Single-residue swaps in a nanobody against phosphoribosylglycinamide formyltransferase

The target is phosphoribosylglycinamide formyltransferase from the Patescibacteria group.

Target sequence, possibly one domain of the protein: MNTKTPKNIAVFVSGTGSNFEAMLDKHIPVKLVVADRPCKALDRAKEVGIPTELIERKNFGVTFDRGLYTQKILEVLRTNDIHLVAMAGFMTILGESLFTEYDGFILNTHPSLLPLFKGDRAVRDALGAGAKETGCTIHIATARLDDGPILAQRSVPILPNDTTETLHERIKIEERALYPEVLKNILSGNLVLPHRVV

Starting nanobody, with both chains numbered sequentially as shown: QVQLQESGGGLVQAGGSLRLSCAASGSTSGINFMGWYRQAPGKEREQVAGIRRGGTTDYADSVKGRFTISRDNDTVYLQMNSLKPEDTAVYYCAAMALSSTLPNYVIWYWGQGTQVTVSS

Predicted starting complex, target first:
């Protein structure tokens, strides 16, 4: 696959799916939507006729078998001949076997200008640091959270009266423009992902 | 292309100070982030500090209050105070630049590294 563009995209969702909706609006050819719970994004995929797989997470405590859950994910991806995974608000942390098999072909978005402000408090941390700007980053996801190769970013200003909520909404606007743009360039071959055999 | 040249590493006693510098040269107008990473023997490379063109900084928890990153145009500095033996590592400069061919896309550049050794 080193010289070939990926073709079949799966989008992983857990909630409202604003990035998934933006991908639809920009005519990104999504082959499969995978969710870890019933959610609006999954319902939306059904409405537009995109295949869905609900791999419901029934255990959120210490007995959650992340390895087994990840193998269920991998089975679905293989069955549907998926080449590229776009994480779009997926909340379950997946096991290393996914990142090994799909190394270099899993995308995620993060609401900061990585490598600044990694972690789940990125918007609050940027605001609290007194930064003049923040933004969103599209990166390759690896087993180490927020630590994969950075592909693209868009900046937004931080305004004097911003709250975490108002700033995050401003970031999401740019994210919804950037994420489909990245996918389009990957599918057309304008952006070549790091080659890797899974 | 961007080239990064680190300097300022060396041997220092615990409690001492060092100042690292990294000069970027070549096509530097698109650089919007520069930072320092380190790798100790047997450990994974970790981010130490970073600075964006607009001046926003971030630090690893292990160095907050002791290290200060600063920038003068395309040169970035790391002032390292109150050094500890556990700060011993190879320190790498990194720069992230905007692509000239794909708007919003980034390219990473890395220096060769400079050794910092803190004796007890």
């Amino acid at each position: 696959m080193n010289t070939k563009t990926p073709k079949n995209i799966a989008v992983f969702v857990s909630g409202t799916g604003s990035n998934f909706e933006a991908m639809l609006d920009k005519h990104i050819p999504v082959k499969l939507v995978v969710a870890d719970r019933p959610c609006k994004a999954l319902d939306r995929a059904k409405e537009v006729g995109i295949p869905t797989e609900l791999i419901e997470r029934k255990n959120f405590g210490v007995t959650f078998d992340r390895g087994l859950y990840t193998q269920k994910i991998l089975e679905v991806l293989r069955t549907n001949d998926i080449h590229l995974v776009a994480m779009a608000g997926f909340m379950t942390i997946l096991g290393e076997s996914l990142f090994t098999e799909y190394d270099g072909f899993i995308l995620n978005t993060h609401p900061s200008l990585l490598p600044l402000f990694k972690g789940d408090r990125a918007v609050r941390d940027a605001l609290g640091a007194g930064a003049k700007e923040t933004g969103c980053t599209i990166h390759i996801a690896t087993a180490r959270l927020d630590d994969g190769p950075i592909l693209a970013q868009r900046s937004v200003p931080i305004l004097p009266n911003d709250t975490t909520e108002t700033l995050h909404e401003r970031i999401k606007i740019e994210e919804r423009a950037l994420y489909p743009e990245v996918l389009k360039n990957i599918l057309s071959g304008n952006l070549v992902l790091p080659h890797r055999v899974v | 292309q961007v080239q990064l040249q680190e300097s300022g590493g060396g041997l220092v006693q615990a409690g001492g100070s060092l100042r690292l510098s990294c000069a970027a040269s070549g096509s530097t107008s698109g650089i919007n982030f520069m930072g320092w990473y380190r790798q100790a023997p047997g450990k994974e490379r970790e981010q130490v500090a970073g600075i964006r063109r607009g001046g926003t900084t971030d630090y690893a928890d292990s160095v907050k209050g002791r290290f200060t990153i600063s920038r003068d145009n395309d040169t970035v500095y790391l002032q390292m105070n109150s050094l500890k033996p556990e700060d011993t590592a190879v320190y790498y400069c990194a720069a992230m630049a905007l692509s000239s061919t794909l708007p919003n896309y980034v390219i990473w550049y890395w220096g060769q590294g400079t050794q910092v050794t803190v004796s007890s």

All structures and outcomes below are computed predictions, with no experimental measurement behind them.

The first variant carries Arg52→Tyr in the binder's CDR2. The arginine lies against target Leu113 and Leu116, forms a salt bridge with Glu133 and hydrogen-bonds to Gln153. The swap is predicted to impair binding and is dropped. Tyrosine preserves every contact except the salt bridge, which suggests that the charge pairing matters.

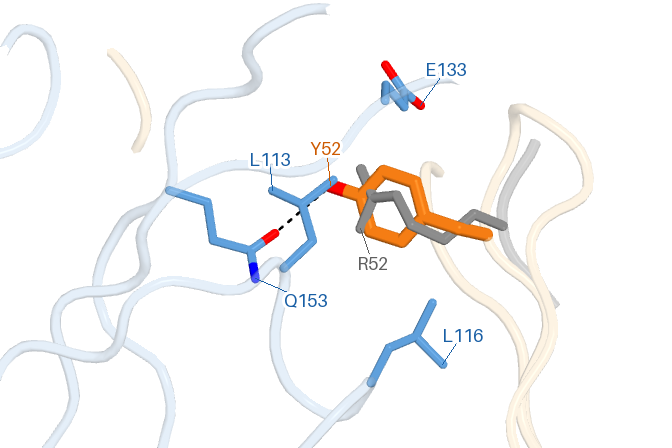
Arg52→Tyr, with the old side chain in gray, the new one in orange and target Leu113, Leu116, Glu133 and Gln153 in blue. Dashes in these pictures mark polar contacts in a single prediction; the text counts only contacts that most of the models share.

Tyr105→Arg replaces a CDR3 ring that sits among target Ala152, Val182, Asn185 and Leu191 and hydrogen-bonds to Asn185 and the Glu181 backbone. This variant comes out far behind in the prediction. It cannot be placed reliably on the target, plausibly because a flexible, charged side chain suits this largely nonpolar patch poorly.

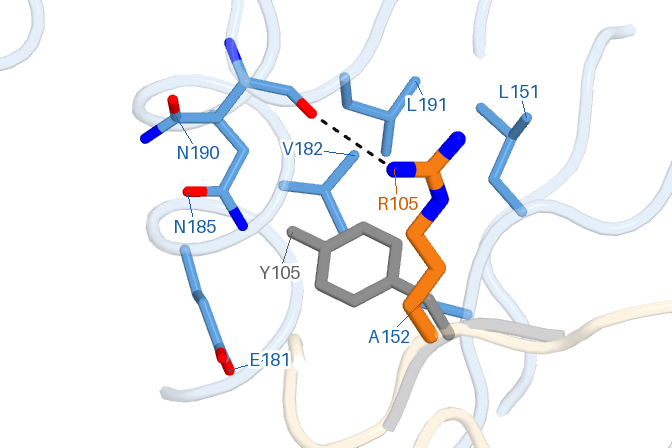
Tyr105→Arg, with target residues including Ala152, Glu181, Val182, Asn185 and Leu191.

Arg52→Asn puts a short, neutral side chain in place of the arginine that reaches target Leu113, Leu116, Glu133 and Gln153. The modelled interface deteriorates. Asparagine retains only Leu116, and the losses extend to CDR3: binder Asn104 and Val106 give up their backbone hydrogen bonds to target Gln153 and Leu151, and Asn104 leaves target Leu178. The reach of arginine may therefore help to seat the neighboring loop.

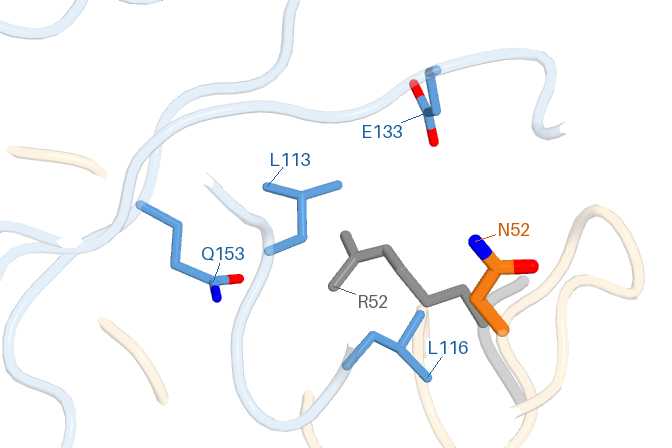
Arg52→Asn beside target Leu113, Leu116, Glu133 and Gln153.

Asp58→Trp alters a CDR2 residue that touches target Phe117 and hydrogen-bonds to its backbone. The swap is expected to reduce affinity, so the starting design remains the parent sequence. Tryptophan rests against target Leu116 without a hydrogen bond, and its bulk appears to be a poor substitute for a polar link to this loop.

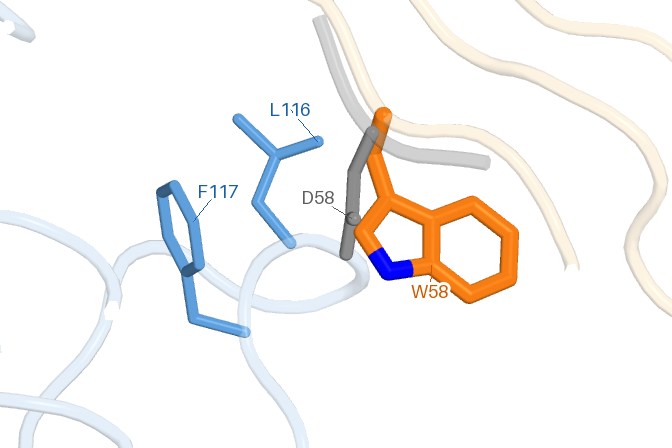
Asp58→Trp beside target Leu116 and Phe117.

Tyr105→Phe removes the hydroxyl from the binder tyrosine that hydrogen-bonds to target Asn185 and the Glu181 backbone. The modelled interface improves, and this variant becomes the parent sequence. Phenylalanine loses those bonds but still lies against target Ala152, Val182, Asn185 and Leu191, implying that the ring supplies most of what this site needs.

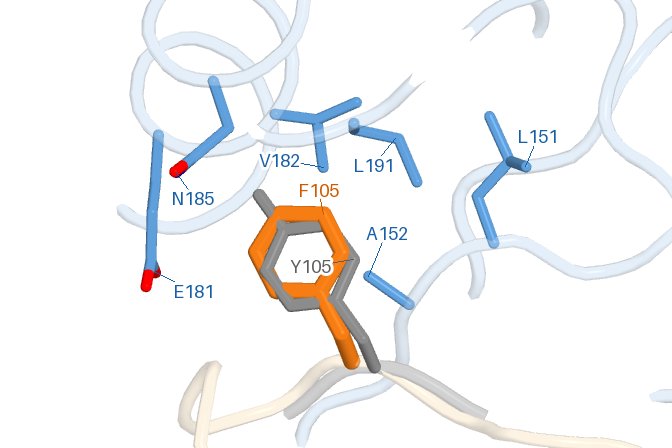
Tyr105→Phe among target Leu151, Ala152, Glu181, Val182, Asn185 and Leu191.

Val106→Ala trims a CDR3 residue that contacts target Ile150 and pairs backbone to backbone with Leu151. The change is predicted to be harmful. Alanine keeps both interactions and binder Met96 gains contact with target Gln153, but binder Asn104 loses its hydrogen bond to target Glu181 and binder Trp108 leaves target Val197. Valine's branched side chain favors an extended backbone and may hold the loop in shape.

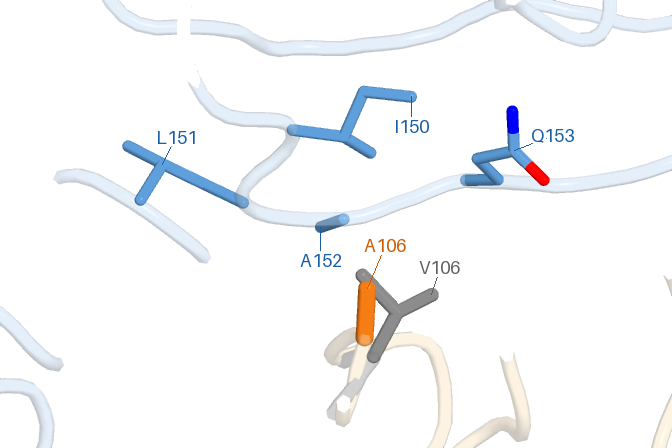
Val106→Ala along target Ile150, Leu151, Ala152 and Gln153.

Leu102→Ser places a small polar residue in CDR3 where leucine touches target Asn190. The variant falls behind the parent sequence in the prediction. Serine finds no lasting partner, probably because it is too short, and a new contact between binder Val106 and target Ala152 does not compensate.

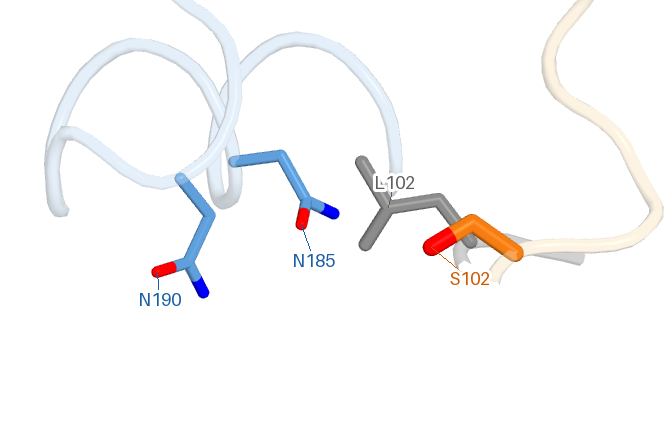
Leu102→Ser, shown with target Asn185 and Asn190.

Phe105→Leu exchanges the binder ring lying among target Ala152, Val182, Asn185 and Leu191 for a smaller aliphatic group. Affinity is expected to fall. The nanobody adopts a different pose, in which leucine meets target Arg154 instead. Hydrophobicity alone thus seems insufficient, and the original site may require a broad, flat ring.

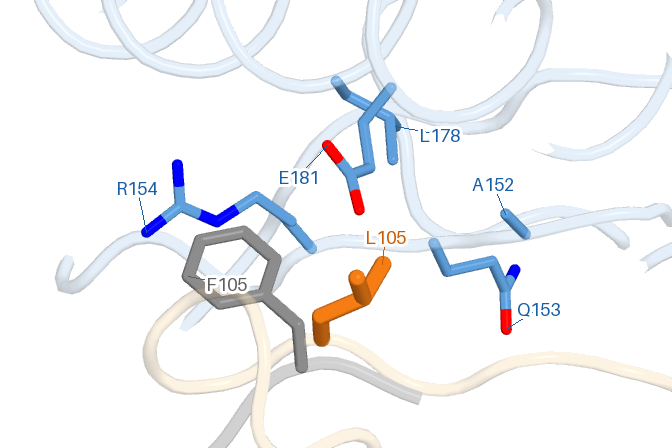
Phe105→Leu with target Ala152, Gln153, Arg154, Leu178 and Glu181, the earlier binder being superimposed on the variant's pose.

Asp58→Asn neutralizes the binder aspartate, which in the current parent sequence touches target Leu116 and hydrogen-bonds to the Phe117 backbone. The swap is predicted to improve binding and is carried forward alongside Phe105. Asparagine stays against Leu116 but bonds to the backbone of target Pro115. Its amide can donate a hydrogen bond to a backbone carbonyl, which a charged aspartate cannot, and this may explain the better match.

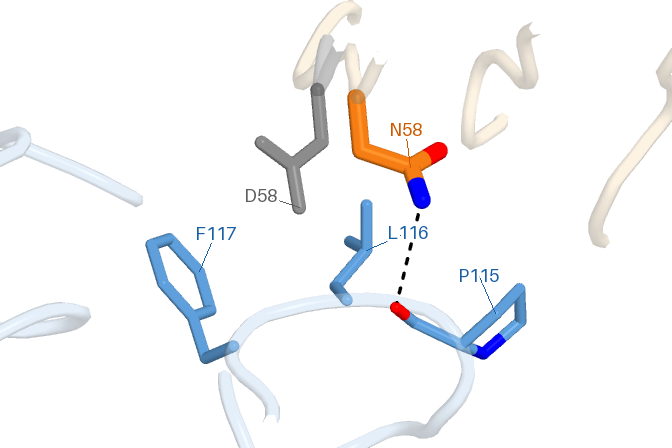
Asp58→Asn beside target Pro115, Leu116 and Phe117.

Phe105→Tyr restores the hydroxyl to a binder ring now touching target Ala152, Glu181, Val182, Asn185 and Leu191. The swap is predicted to be harmless but brings no gain, so phenylalanine stays. The hydrogen bonds to target Asn185 and the Glu181 backbone return, while binder Leu102 loses target Asn190. These bonds may do little more than repay the cost of taking the hydroxyl out of water, and the earlier advantage of phenylalanine appears to depend on the surrounding sequence.

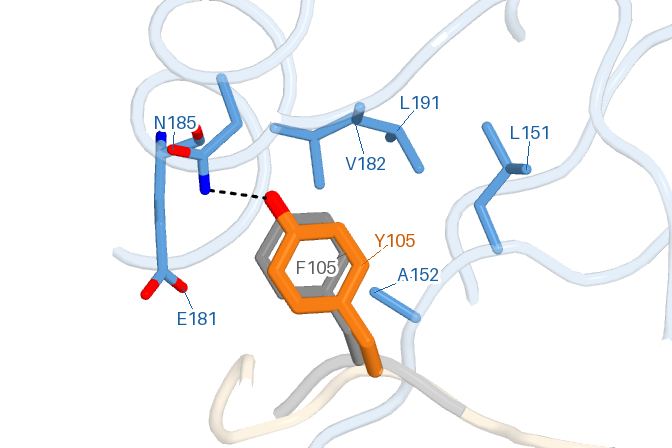
Phe105→Tyr among target Leu151, Ala152, Glu181, Val182, Asn185 and Leu191.

Asn104→Arg lengthens a CDR3 residue that pairs with the backbone of target Gln153, lies against Arg154 and Leu178, and hydrogen-bonds to Glu181. The modelled interface deteriorates. The new arginine only grazes target Ala152 and Gln153, and binder Arg52 loses its bond to Gln153, although binder Val106 gains contact with Ala152. A long cation probably fits poorly here and may be repelled by target Arg154, despite the nearby glutamate.

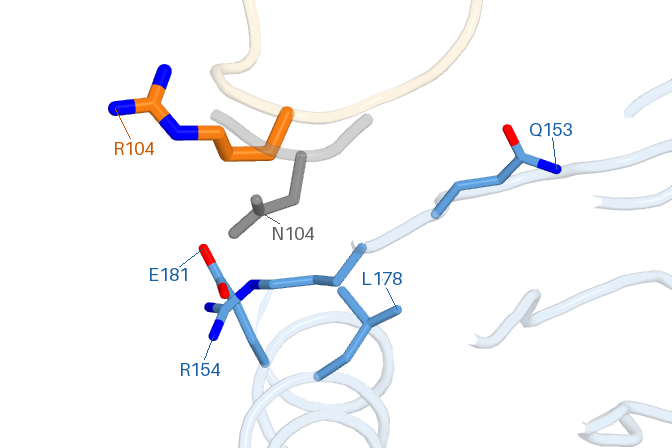
Asn104→Arg with target Gln153, Arg154, Leu178 and Glu181.

Phe33→Lys introduces a charge in CDR1, where the phenyl ring rests on target Pro115. The prediction puts this variant far behind, and it yields no dependable binding geometry. Aromatic faces stack well against proline, so losing that surface while bringing a charge into a nonpolar contact is a likely cause.

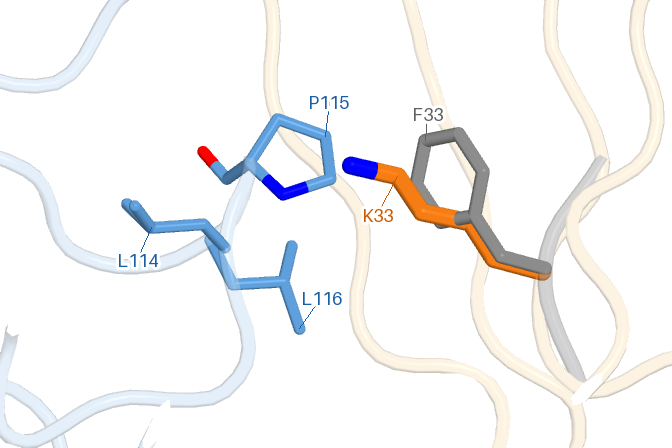
Phe33→Lys with target Leu114, Pro115 and Leu116, the variant being superimposed on the earlier design's pose.

Phe33→Tyr adds a hydroxyl to the same binder ring over target Pro115. The swap is predicted to be helpful and joins Asn58 and Phe105 in the parent sequence. Tyrosine touches target Leu116 as well as Pro115. No new hydrogen bond appears, so the benefit may come from fuller coverage of the loop.

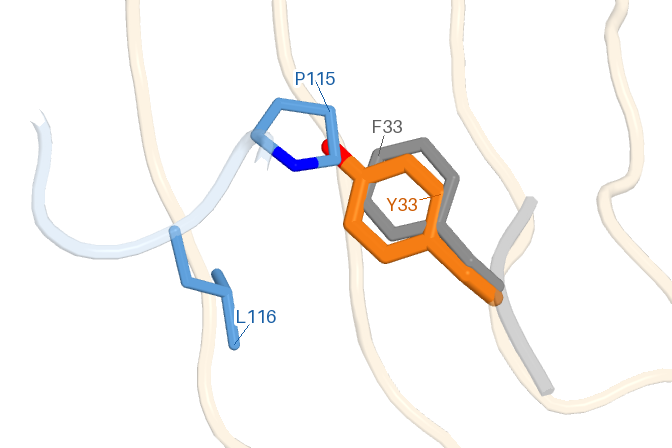
Phe33→Tyr beside target Pro115 and Leu116.

Thr57→Tyr enlarges a CDR2 residue that only brushes target Leu116. Predicted binding is essentially unchanged, and threonine is retained. Tyrosine makes the same marginal contact, while binder Arg52 loses its hydrogen bond to target Gln153. Position 57 seems to contribute little directly.

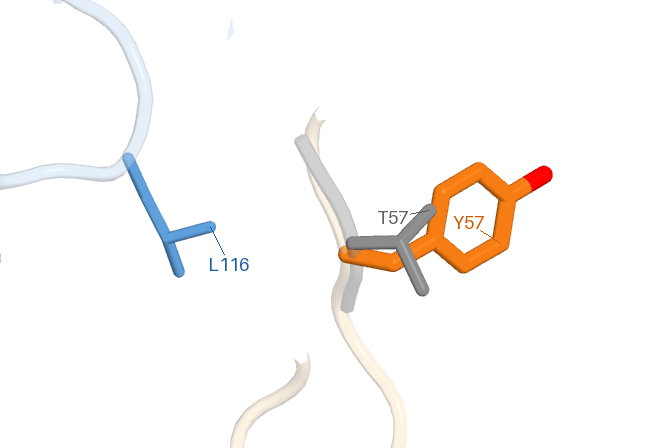
Thr57→Tyr, shown with target Leu116.

Val106→Ala recurs in the updated parent sequence, where the binder valine touches target Ile150 and Leu151 and pairs with the Leu151 backbone. The swap is again expected to reduce affinity. Alanine keeps Ile150 and the backbone bond but no longer packs against Leu151. Binder Tyr33 also loses target Leu116, and binder Asn58 and Asn104 lose their hydrogen bonds to target Pro115 and Glu181, respectively. This is consistent with valine steadying the wider interface.

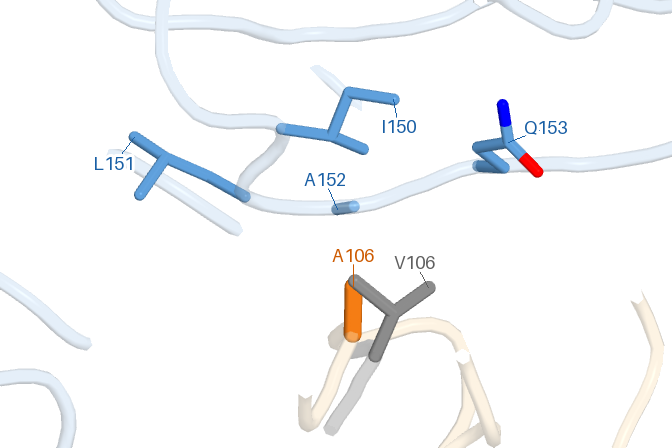
Val106→Ala beside target Ile150, Leu151, Ala152 and Gln153.

Arg52→Tyr is also repeated, with the binder arginine still engaging target Leu113, Leu116, Glu133 and Gln153. The variant comes out behind in the prediction. Tyrosine again keeps the leucine contacts and the Gln153 bond without the salt bridge, and binder Tyr33 loses target Leu116. The same result in both backgrounds strengthens the case for a positive charge facing Glu133.

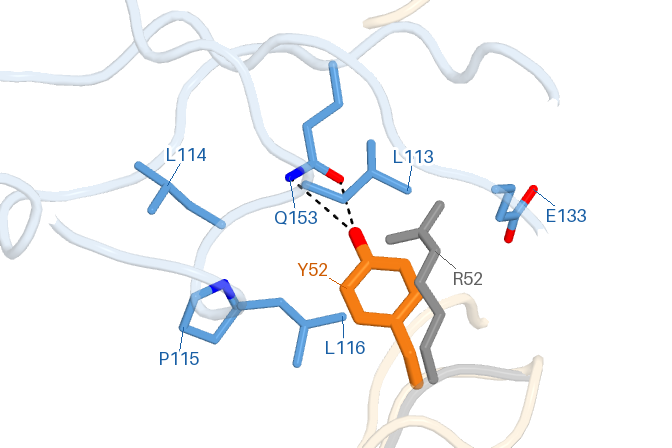
Arg52→Tyr, with target residues including Leu113, Leu116, Glu133 and Gln153.

Tyr33→Met substitutes a flexible nonpolar chain for the binder ring covering target Pro115 and Leu116. The modelled interface deteriorates sharply. Methionine holds only Pro115, and although binder Trp108 gains target Ile150, CDR2 loosens: Arg52 loses its salt bridge to target Glu133, Thr56 its contact with target Phe117, and Asn58 its bond to target Pro115. A rigid ring at position 33 probably helps to align these neighbors.

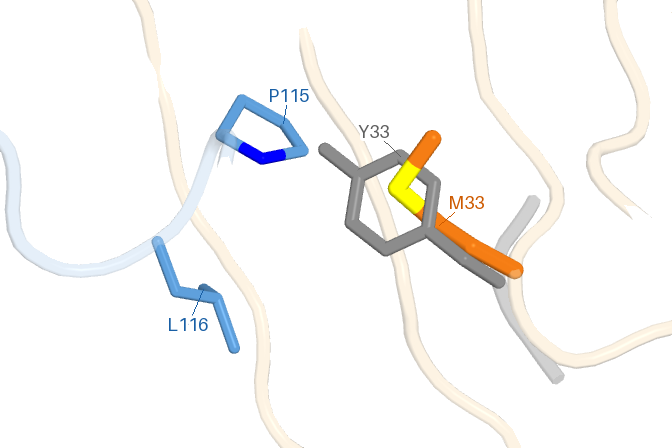
Tyr33→Met beside target Pro115 and Leu116.

The best design overall combines Phe33→Tyr, Asp58→Asn and Tyr105→Phe. It comes out far ahead of the starting nanobody in the prediction, and its interface is modelled with confidence.

Final sequence: QVQLQESGGGLVQAGGSLRLSCAASGSTSGINYMGWYRQAPGKEREQVAGIRRGGTTNYADSVKGRFTISRDNDTVYLQMNSLKPEDTAVYYCAAMALSSTLPNFVIWYWGQGTQVTVSS

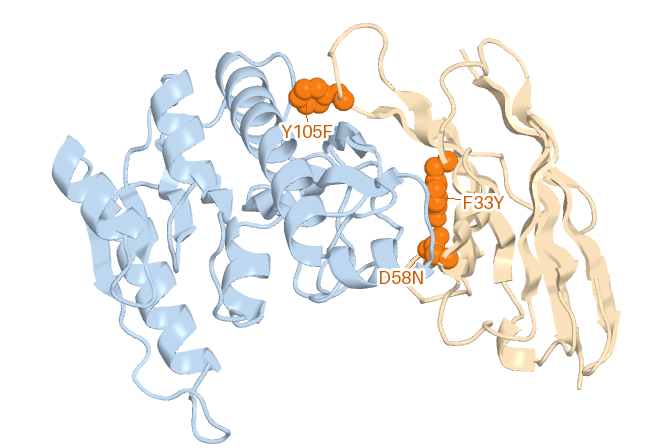
The whole final complex, with the target in pale blue, the binder in pale orange and the side chains that differ from the start as orange spheres.

The predictions favor a binder that engages two neighboring regions of this target. Around the target loop from Leu113 to Phe117, they favor an aromatic ring at binder position 33, preferably tyrosine, over Pro115 and Leu116. Arginine is preferred at position 52, where it can both lie against the loop and pair with target Glu133, and a small neutral amide at position 58, where it can bond to the loop's backbone.

Along the target's Leu151 to Arg154 strand and the adjacent helix, they favor asparagine at binder position 104 and valine at 106 for backbone pairing, with an aromatic ring at 105 between them. Phenylalanine does at least as well there as tyrosine, and leucine at 102 provides reach toward target Asn190. Swaps to avoid are nonaromatic residues at binder positions 33 and 105, especially charged ones, loss of the charge at 52, bulky replacements at 58 or 104, and shorter side chains at 102 or 106. Every predicted gain comes from a conservative swap that keeps the side chain's general shape and adjusts its polar groups.